# Shaping an antibody Fv against a DUF4911 protein

The target is a DUF4911 domain-containing protein from a Nitrospinota bacterium.

Target sequence: MSLAHKPASTRAQRILLRCAPSVIADVHAIVEACDNVAVVRTLDPEQSVVEIIATPDTFADALGLAQSLERILGAEILHPRPGAASGN

Starting Fv, numbered sequentially along each chain: VH: QVHLVQSGAEVKKPGASVKVSCKASGYTFTDYLIHWVRQAPGQRLEWMGWILVDFGRPRYSQKFQDRVTITRDTSASTAYMELSSLRSEDTAVYYCALRWNKKLPNGFDIWGQGTMVTVSS VL: DIVMTQSPDSLAVSLGERATINCKSSQNRYYNYYYKDRLAWYQQKPGQPPKLLFYWASTRASGVPDRFSGSGSGTDFTLTISSLQAEDVAVYYCHQDPFSHSTFGGGTKVEIK

Backbone model:
């Protein structure tokens, strides 16, 4: 899977989320409802992974949104892993 | 004991607005979406929209998006649905609902008791 | 948008006999590609909110009697009451609930003949 390449200091931050293929559209709908937090794209519907992309300024909100998706849809955050520094 | 308790019945004139409240208890209010669904007498259930409670961000059905506003107050554990420019066709029971059991991939397993809104001239 | 079509609109059945309710979805294959279809069934009695009976088309919700069964896949779904009881008099709704737009069927009223 590819990422957009940017200089490290301005690089977009990504969150990888595993979710059932049947709820991928719901992930998109929920992220879209939160204007100016993040964008979402499906990396591979067969692998059940979506990517949530935020700026350094919005990353904390985007991570909070991903954590909400775990509670609401039974999704699993793959990156950043639980217990990893959120400043990563 | 997850409960959704709604505000009482309302009678409104055409052109007015109505705001229905939905107070949640027995769970962490910010962990879930709240959906709004209405039912006119003898008619089908109609989905109106939802709110992502934690972020305060709603999504509306296309039918209602011009007239509905869904909000919440996290300190009161309460969601609100406001419908403006009321018409007689808006006479219905209004429900809040949620999917509380996150192991369910679909289905609303918790419903409020409903709020009857009557719009009459 | 998804259109959910139920049939019949109403159904009169003698106590102890079988009631069959059908639901057809206009949705494409997307919802049944990897998982069971995201179709729910509700029972609604007069003056009460809907009560969830089934999710994933055929998986029974807690507390729902064994005489109820859900079946079907793709676009065609069925709710069956094998032996109608007096307390089963209600309107039954099917429901497809993607968060982007949620849609209910028109309902099937079940009455005692």

Every structure and outcome here comes from computational prediction, with no experimental confirmation.

## CDR-H1, CDR-H2 and CDR-L1

Problem: In round 1, how is VH Y32V expected to bind relative to the starting design?

Solution: Binding is likely comparable, so the start remains the running best. VH Tyr32 only grazes target Ile72, and valine does the same, suggesting that the aromatic ring adds little here.

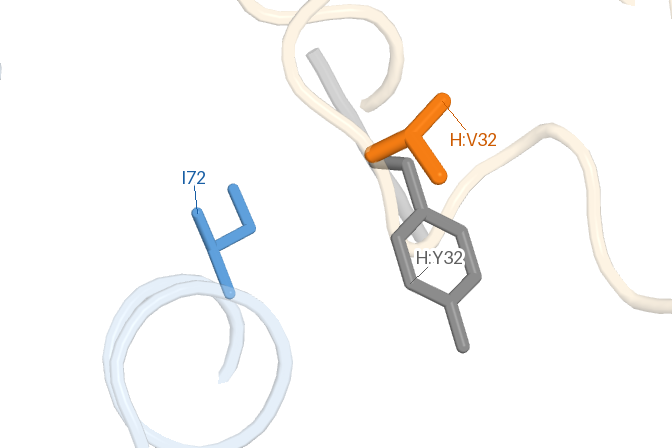
VH Y32V beside target Ile72, with the old side chain gray, the new one orange and target residues blue. Throughout, dashed lines are the polar contacts of just the one model drawn; the discussion ignores those that don't recur across predictions.

Problem: Does the binder attach better after VH R57E?

Solution: No, it is predicted to attach far less well. VH Arg57 rests against target Cys34 and hydrogen-bonds to the backbone of target Asp35. With glutamate, no reliable binding pose emerges. Glutamate cannot donate that bond, and the nearby aspartate may repel it.

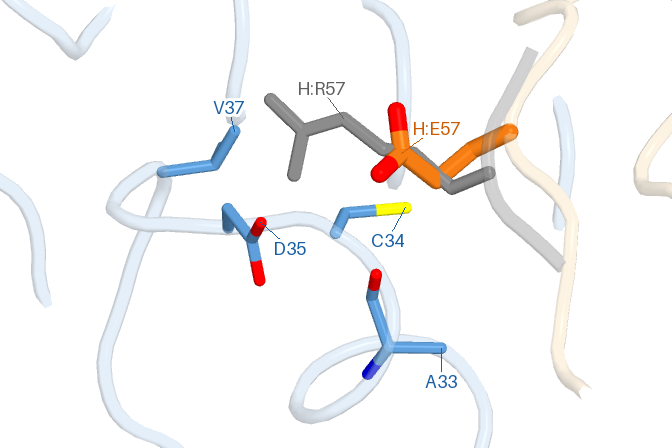
VH R57E with target Ala33, Cys34, Asp35 and Val37.

Problem: What should VL R38D do to binding strength?

Solution: The prediction is a severe weakening. VL Arg38 forms a salt bridge with target Asp26 and a hydrogen bond to the backbone of target Ser22. The variant cannot be placed with confidence, plausibly because two negative charges would now face each other.

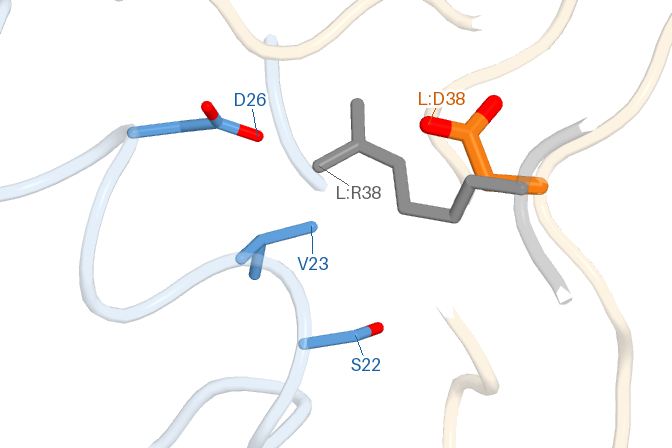
VL R38D with target Ser22, Val23 and Asp26.

## The CDR3 loops and the target's Ser68 helix

Problem: What is the expected effect of VH K102Y?

Solution: It is expected to enhance binding, and the variant becomes the running best. VH Lys102 lies against target Arg71, whereas the tyrosine finds no consistent partner in this round. No new contact explains the gain, though removing a positive charge beside an arginine may ease repulsion.

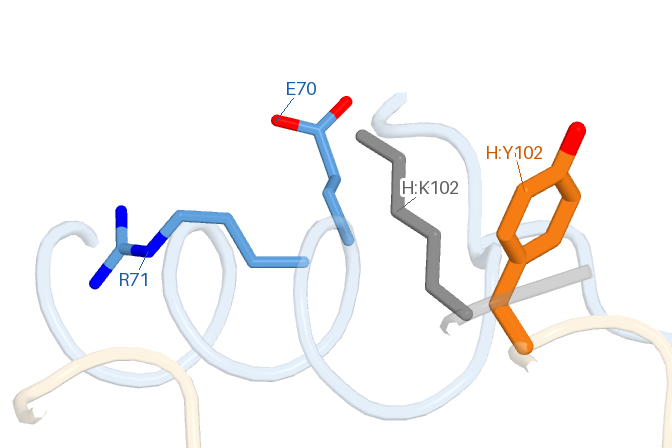
VH K102Y with target Glu70 and Arg71.

Problem: Could VH L52Y/D54T weaken the interaction?

Solution: Yes, predicted binding weakens, and the pair is dropped. VH Leu52 touches only target Ile30, while tyrosine also reaches target Cys34, Leu65, Ser68 and Ile72 and hydrogen-bonds to Ser68. VH Thr54 keeps the aspartate's hydrogen bond to target Ser68 but loses its salt bridge to target Arg71. That loss, or crowding by the ring, may outweigh the added contacts.

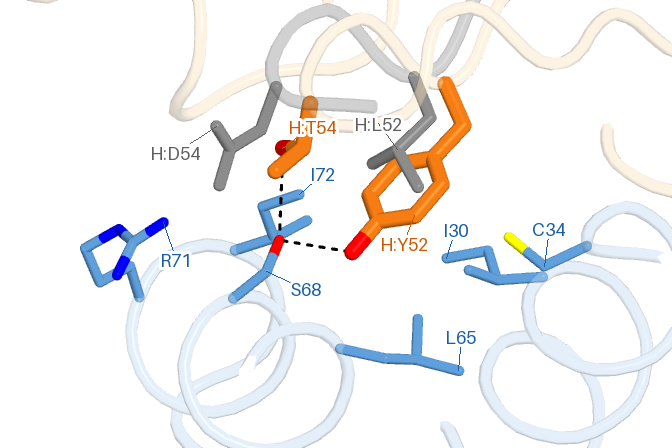
VH L52Y/D54T with target Ile30, Cys34, Leu65, Ser68, Arg71 and Ile72.

Problem: How does VL P98L compare with the running best?

Solution: Modelled binding improves, so the substitution is carried forward with VH K102Y. VL Pro98 has no stable contact with the target, and leucine merely brushes target Asp26. So light a touch explains little, but replacing a rigid proline may let CDR-L3 settle more favorably.

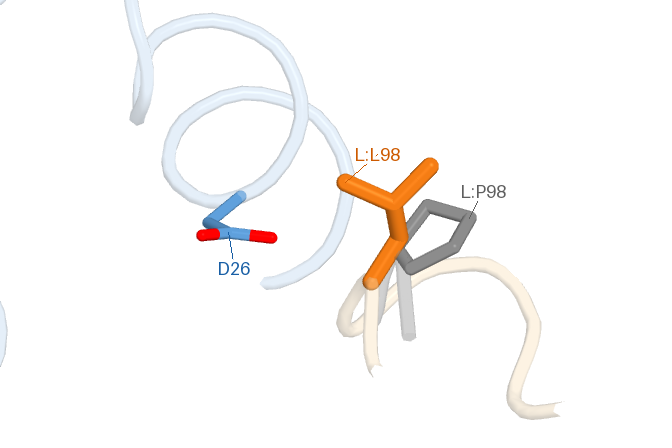
VL P98L beside target Asp26.

## The target's Ile30 patch and its polar surroundings

Problem: Does VH W50I help the binder attach?

Solution: No, predicted attachment is far poorer. VH Trp50 covers Ala29, Ile30 and Ala33 on a target helix, and the isoleucine variant has no dependable pose. Small alanines leave a shallow nonpolar surface, which a broad ring probably covers better than a short, branched side chain.

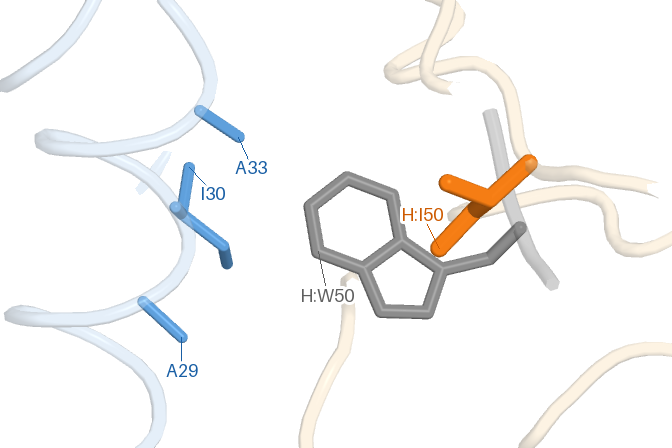
VH W50I with target Ala29, Ile30 and Ala33.

Problem: What would VH L33E/D54G do to binding, if anything?

Solution: It is predicted to weaken binding greatly. VH Leu33 sits against target Ile72, while VH Asp54 bonds to target Ser68 and Arg71. No convincing pose survives the pair. Putting a charge against a nonpolar residue and deleting a polar anchor could each be costly, and this round cannot separate them.

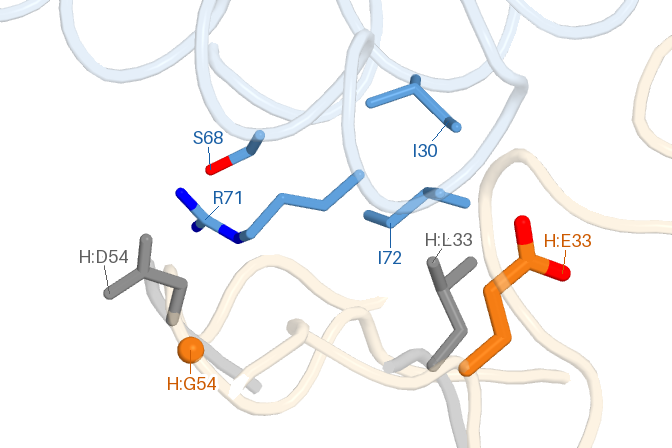
VH L33E/D54G laid onto the earlier design's pose, with target Ile30, Ser68, Arg71 and Ile72.

Problem: What effect is expected from VH R57H/VL R38M?

Solution: Binding is expected to diminish sharply. In the running best, VH Arg57 forms a salt bridge with target Asp35, and VL Arg38 with target Asp26. Neither replacement holds a lasting contact. The pose shifts, and packing is lost between VH Trp50 and target Ala29 and Ile30, and between VH Asp31 and target Arg71. One or both arginines may help orient the binder.

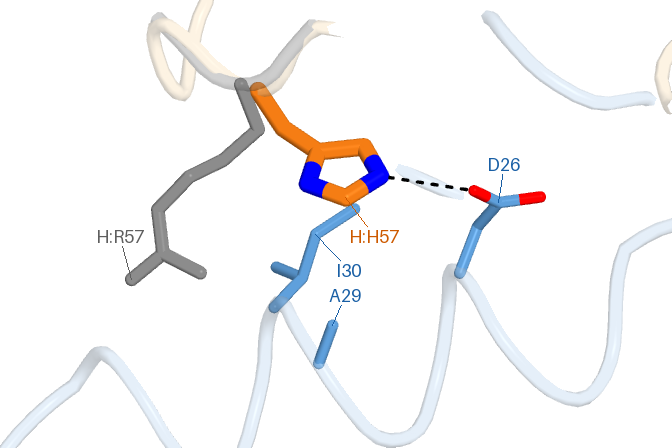
VH R57H, with the old binder laid onto the new pose, near target Asp26, Ala29 and Ile30.

Problem: Could VH R99V/VL Y34F loosen the interaction?

Solution: Yes, computed binding is far weaker. VH Arg99 only skims target Asp26, Ile72 and Leu73, while VL Tyr34 leans on target Pro21 and Pro45. The variant yields no trustworthy pose. Phenylalanine keeps the ring, making the lost arginine a tempting explanation, but neither substitution is tested alone.

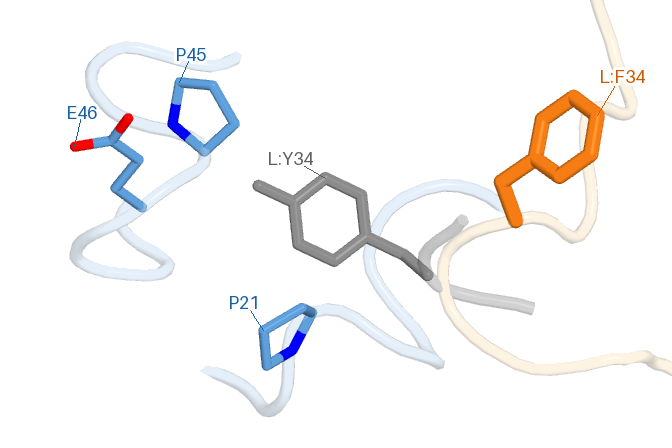
VL Y34F with target Pro21, Pro45 and Glu46.

Problem: How should VH D54L/R57K fare against the running best?

Solution: Predicted binding is heavily impaired. VH Asp54 and Arg57 pair with target Arg71 and Asp35 respectively, and without them the binder's placement is uncertain. Leucine cannot make the aspartate's polar bonds. Lysine keeps the positive charge but lacks arginine's broad hydrogen-bonding head, so either change could contribute.

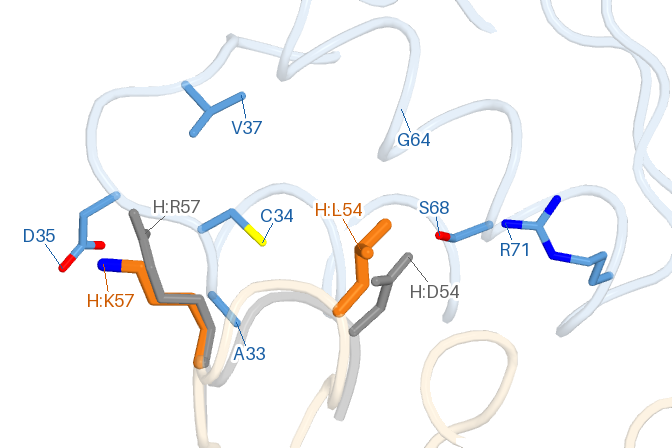
VH D54L/R57K with target Ala33, Cys34, Asp35, Val37, Gly64, Ser68 and Arg71.

Problem: Is attachment better after VH R57V?

Solution: No, the binder is predicted to attach less well, so arginine stays. Valine nestles against target Ala33 and Cys34 but gives up both the salt bridge and the backbone hydrogen bond to target Asp35. Nearby, VH Trp50 and Phe55 lose some packing, and VH Arg59 loses its salt bridge to target Glu32. Nonpolar contact alone seems insufficient here.

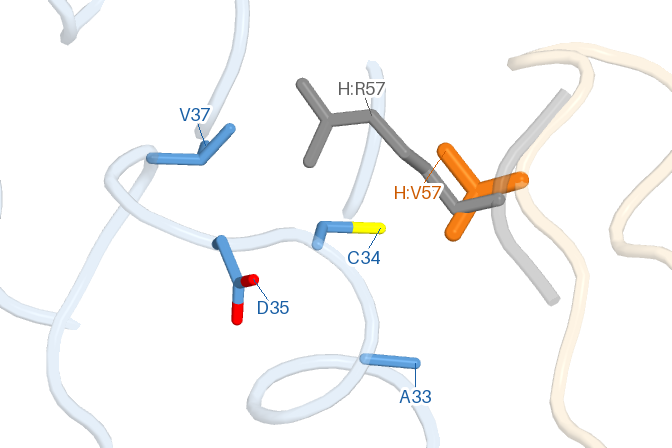
VH R57V with target Ala33, Cys34, Asp35 and Val37.

## The VL loops and the region around target Arg71

Problem: What might VL F99W do to binding strength?

Solution: It is expected to weaken binding substantially. VL Phe99 contacts target Asp26, Ile30, Ile72 and Leu73, and its backbone hydrogen-bonds to Asp26. Tryptophan meets only target Asp26 and Ala29 and loses that bond, while the salt bridges of VH Arg57 and Arg59 also disappear. The larger ring probably does not fit the same space.

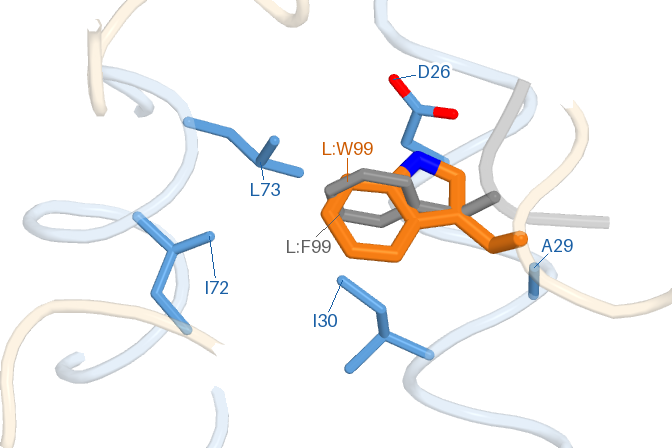
VL F99W with target Asp26, Ala29, Ile30, Ile72 and Leu73.

Problem: What is the expected effect of VH D31N?

Solution: Essentially none is expected, and the running best stands. Both side chains lie against target Arg71, with asparagine trading the salt bridge for a hydrogen bond. VH Arg57 also moves a hydrogen bond from the backbone of target Asp35 to target Asn36. A neutral polar residue appears sufficient at VH position 31.

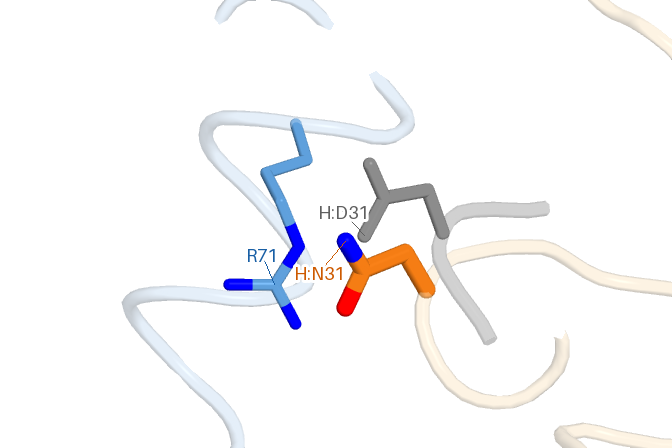
VH D31N beside target Arg71.

Problem: Could VH Y102P/VL F99L weaken the interaction?

Solution: That is unlikely: the pair is predicted to strengthen it and joins the running best. VH Tyr102, which by now rests on target Arg71, gives way to a proline that hardly reaches it. VL Leu99 keeps the backbone hydrogen bond to target Asp26 and the packing against target Asp26 and Ile30, but releases target Ile72 and Leu73. These reduced contacts do not explain the gain, which may reflect an easier fit in either loop.

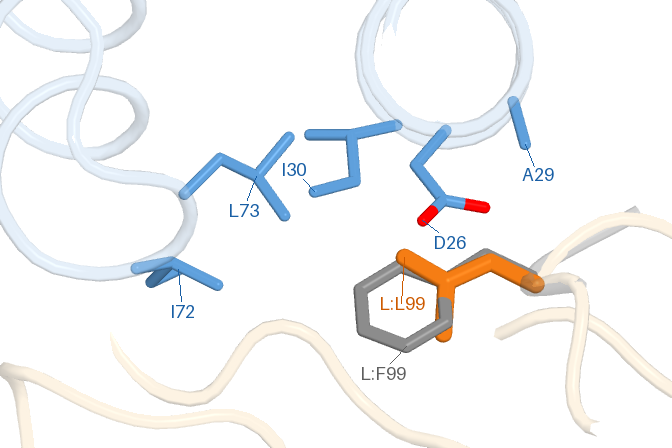
VL F99L with target Asp26, Ala29, Ile30, Ile72 and Leu73.

Problem: How is VL S100Y expected to compare with the running best?

Solution: Modelled binding is far worse, so serine stays. VL Ser100 grazes target Ala29, and tyrosine adds only a faint touch on target Glu32. Meanwhile VH Arg59 loses its salt bridge to that glutamate, suggesting that the bulky ring disturbs a neighbor's interaction.

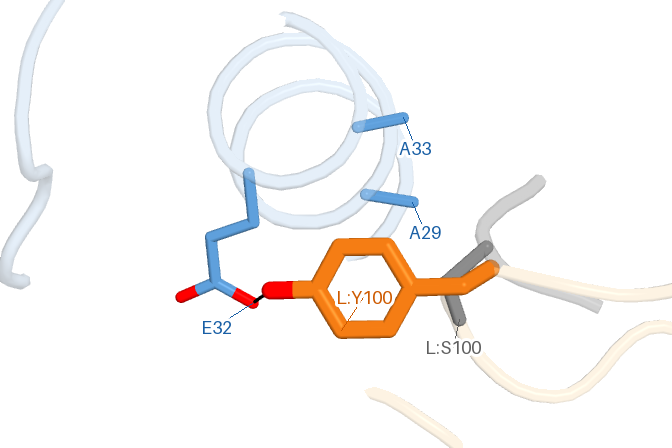
VL S100Y, with the old binder laid onto the new pose, near target Ala29, Glu32 and Ala33.

Problem: Does the binder attach better with VL Y35F?

Solution: No, predicted attachment is about as before, and the substitution is not kept. VL Tyr35 touches target Ser22 and Ala25 and hydrogen-bonds to the latter's backbone. Phenylalanine makes no persistent contact, so those interactions apparently contribute little.

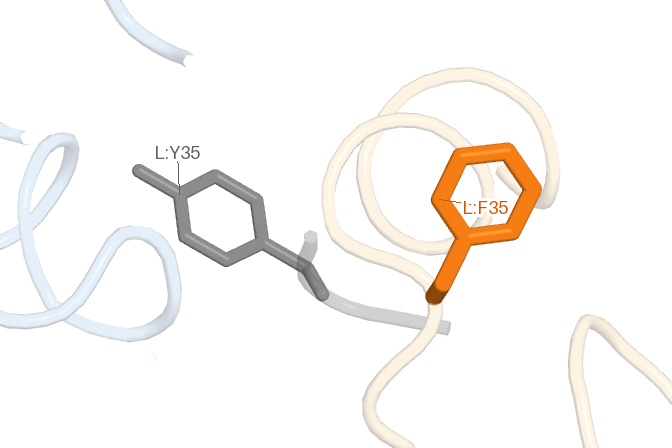
VL Y35F, with the old binder laid onto the new pose and no target residue close enough to draw.

## The whole interface

The best design overall carries VH K102P, reached by way of tyrosine, and VL P98L/F99L. It is predicted to bind far better than the start, with a confidently modelled interface.

Final sequence: VH: QVHLVQSGAEVKKPGASVKVSCKASGYTFTDYLIHWVRQAPGQRLEWMGWILVDFGRPRYSQKFQDRVTITRDTSASTAYMELSSLRSEDTAVYYCALRWNPKLPNGFDIWGQGTMVTVSS VL: DIVMTQSPDSLAVSLGERATINCKSSQNRYYNYYYKDRLAWYQQKPGQPPKLLFYWASTRASGVPDRFSGSGSGTDFTLTISSLQAEDVAVYYCHQDLLSHSTFGGGTKVEIK

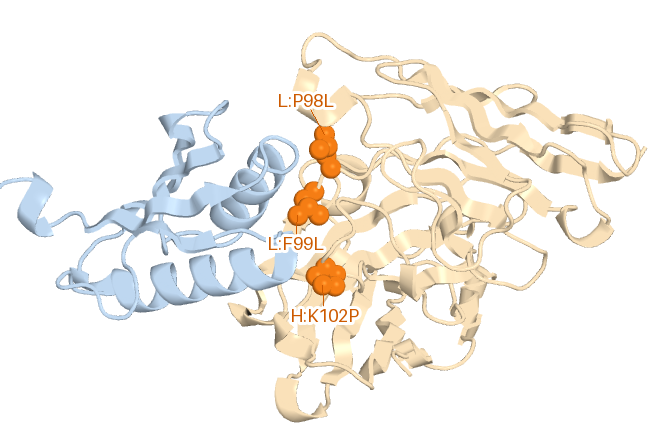
The final complex, with the target pale blue, the binder pale orange and side chains that differ from the start as orange spheres.

The predictions favor a nonpolar center, with a broad aromatic ring at VH Trp50 covering target Ala29, Ile30 and Ala33. Around it, VH Leu52 meets target Ile30, VH Leu33 meets target Ile72, and VH Phe55 lies by target Cys34 and Leu65, although none of these three is tested alone.

Around that center, they favor complementary charges: VL Arg38 facing target Asp26, and VH Arg57 beside target Asp35. VH Asp54 with target Ser68 and Arg71, VH Arg59 with target Glu32, and VH Arg99 with the backbone of target Ile72 also look worth keeping, on less direct evidence. VH positions 31 and 32 and VL position 35 tolerate the substitutions tried.

In the CDR3 loops, the predictions favor leucine at VL position 98, an uncharged residue at VH position 102 and, alongside proline there, leucine at VL position 99 with its backbone bond to target Asp26 intact. They argue against acidic residues at VH position 57 or VL position 38, shrinking VH Trp50, and adding bulk at VL positions 99 and 100.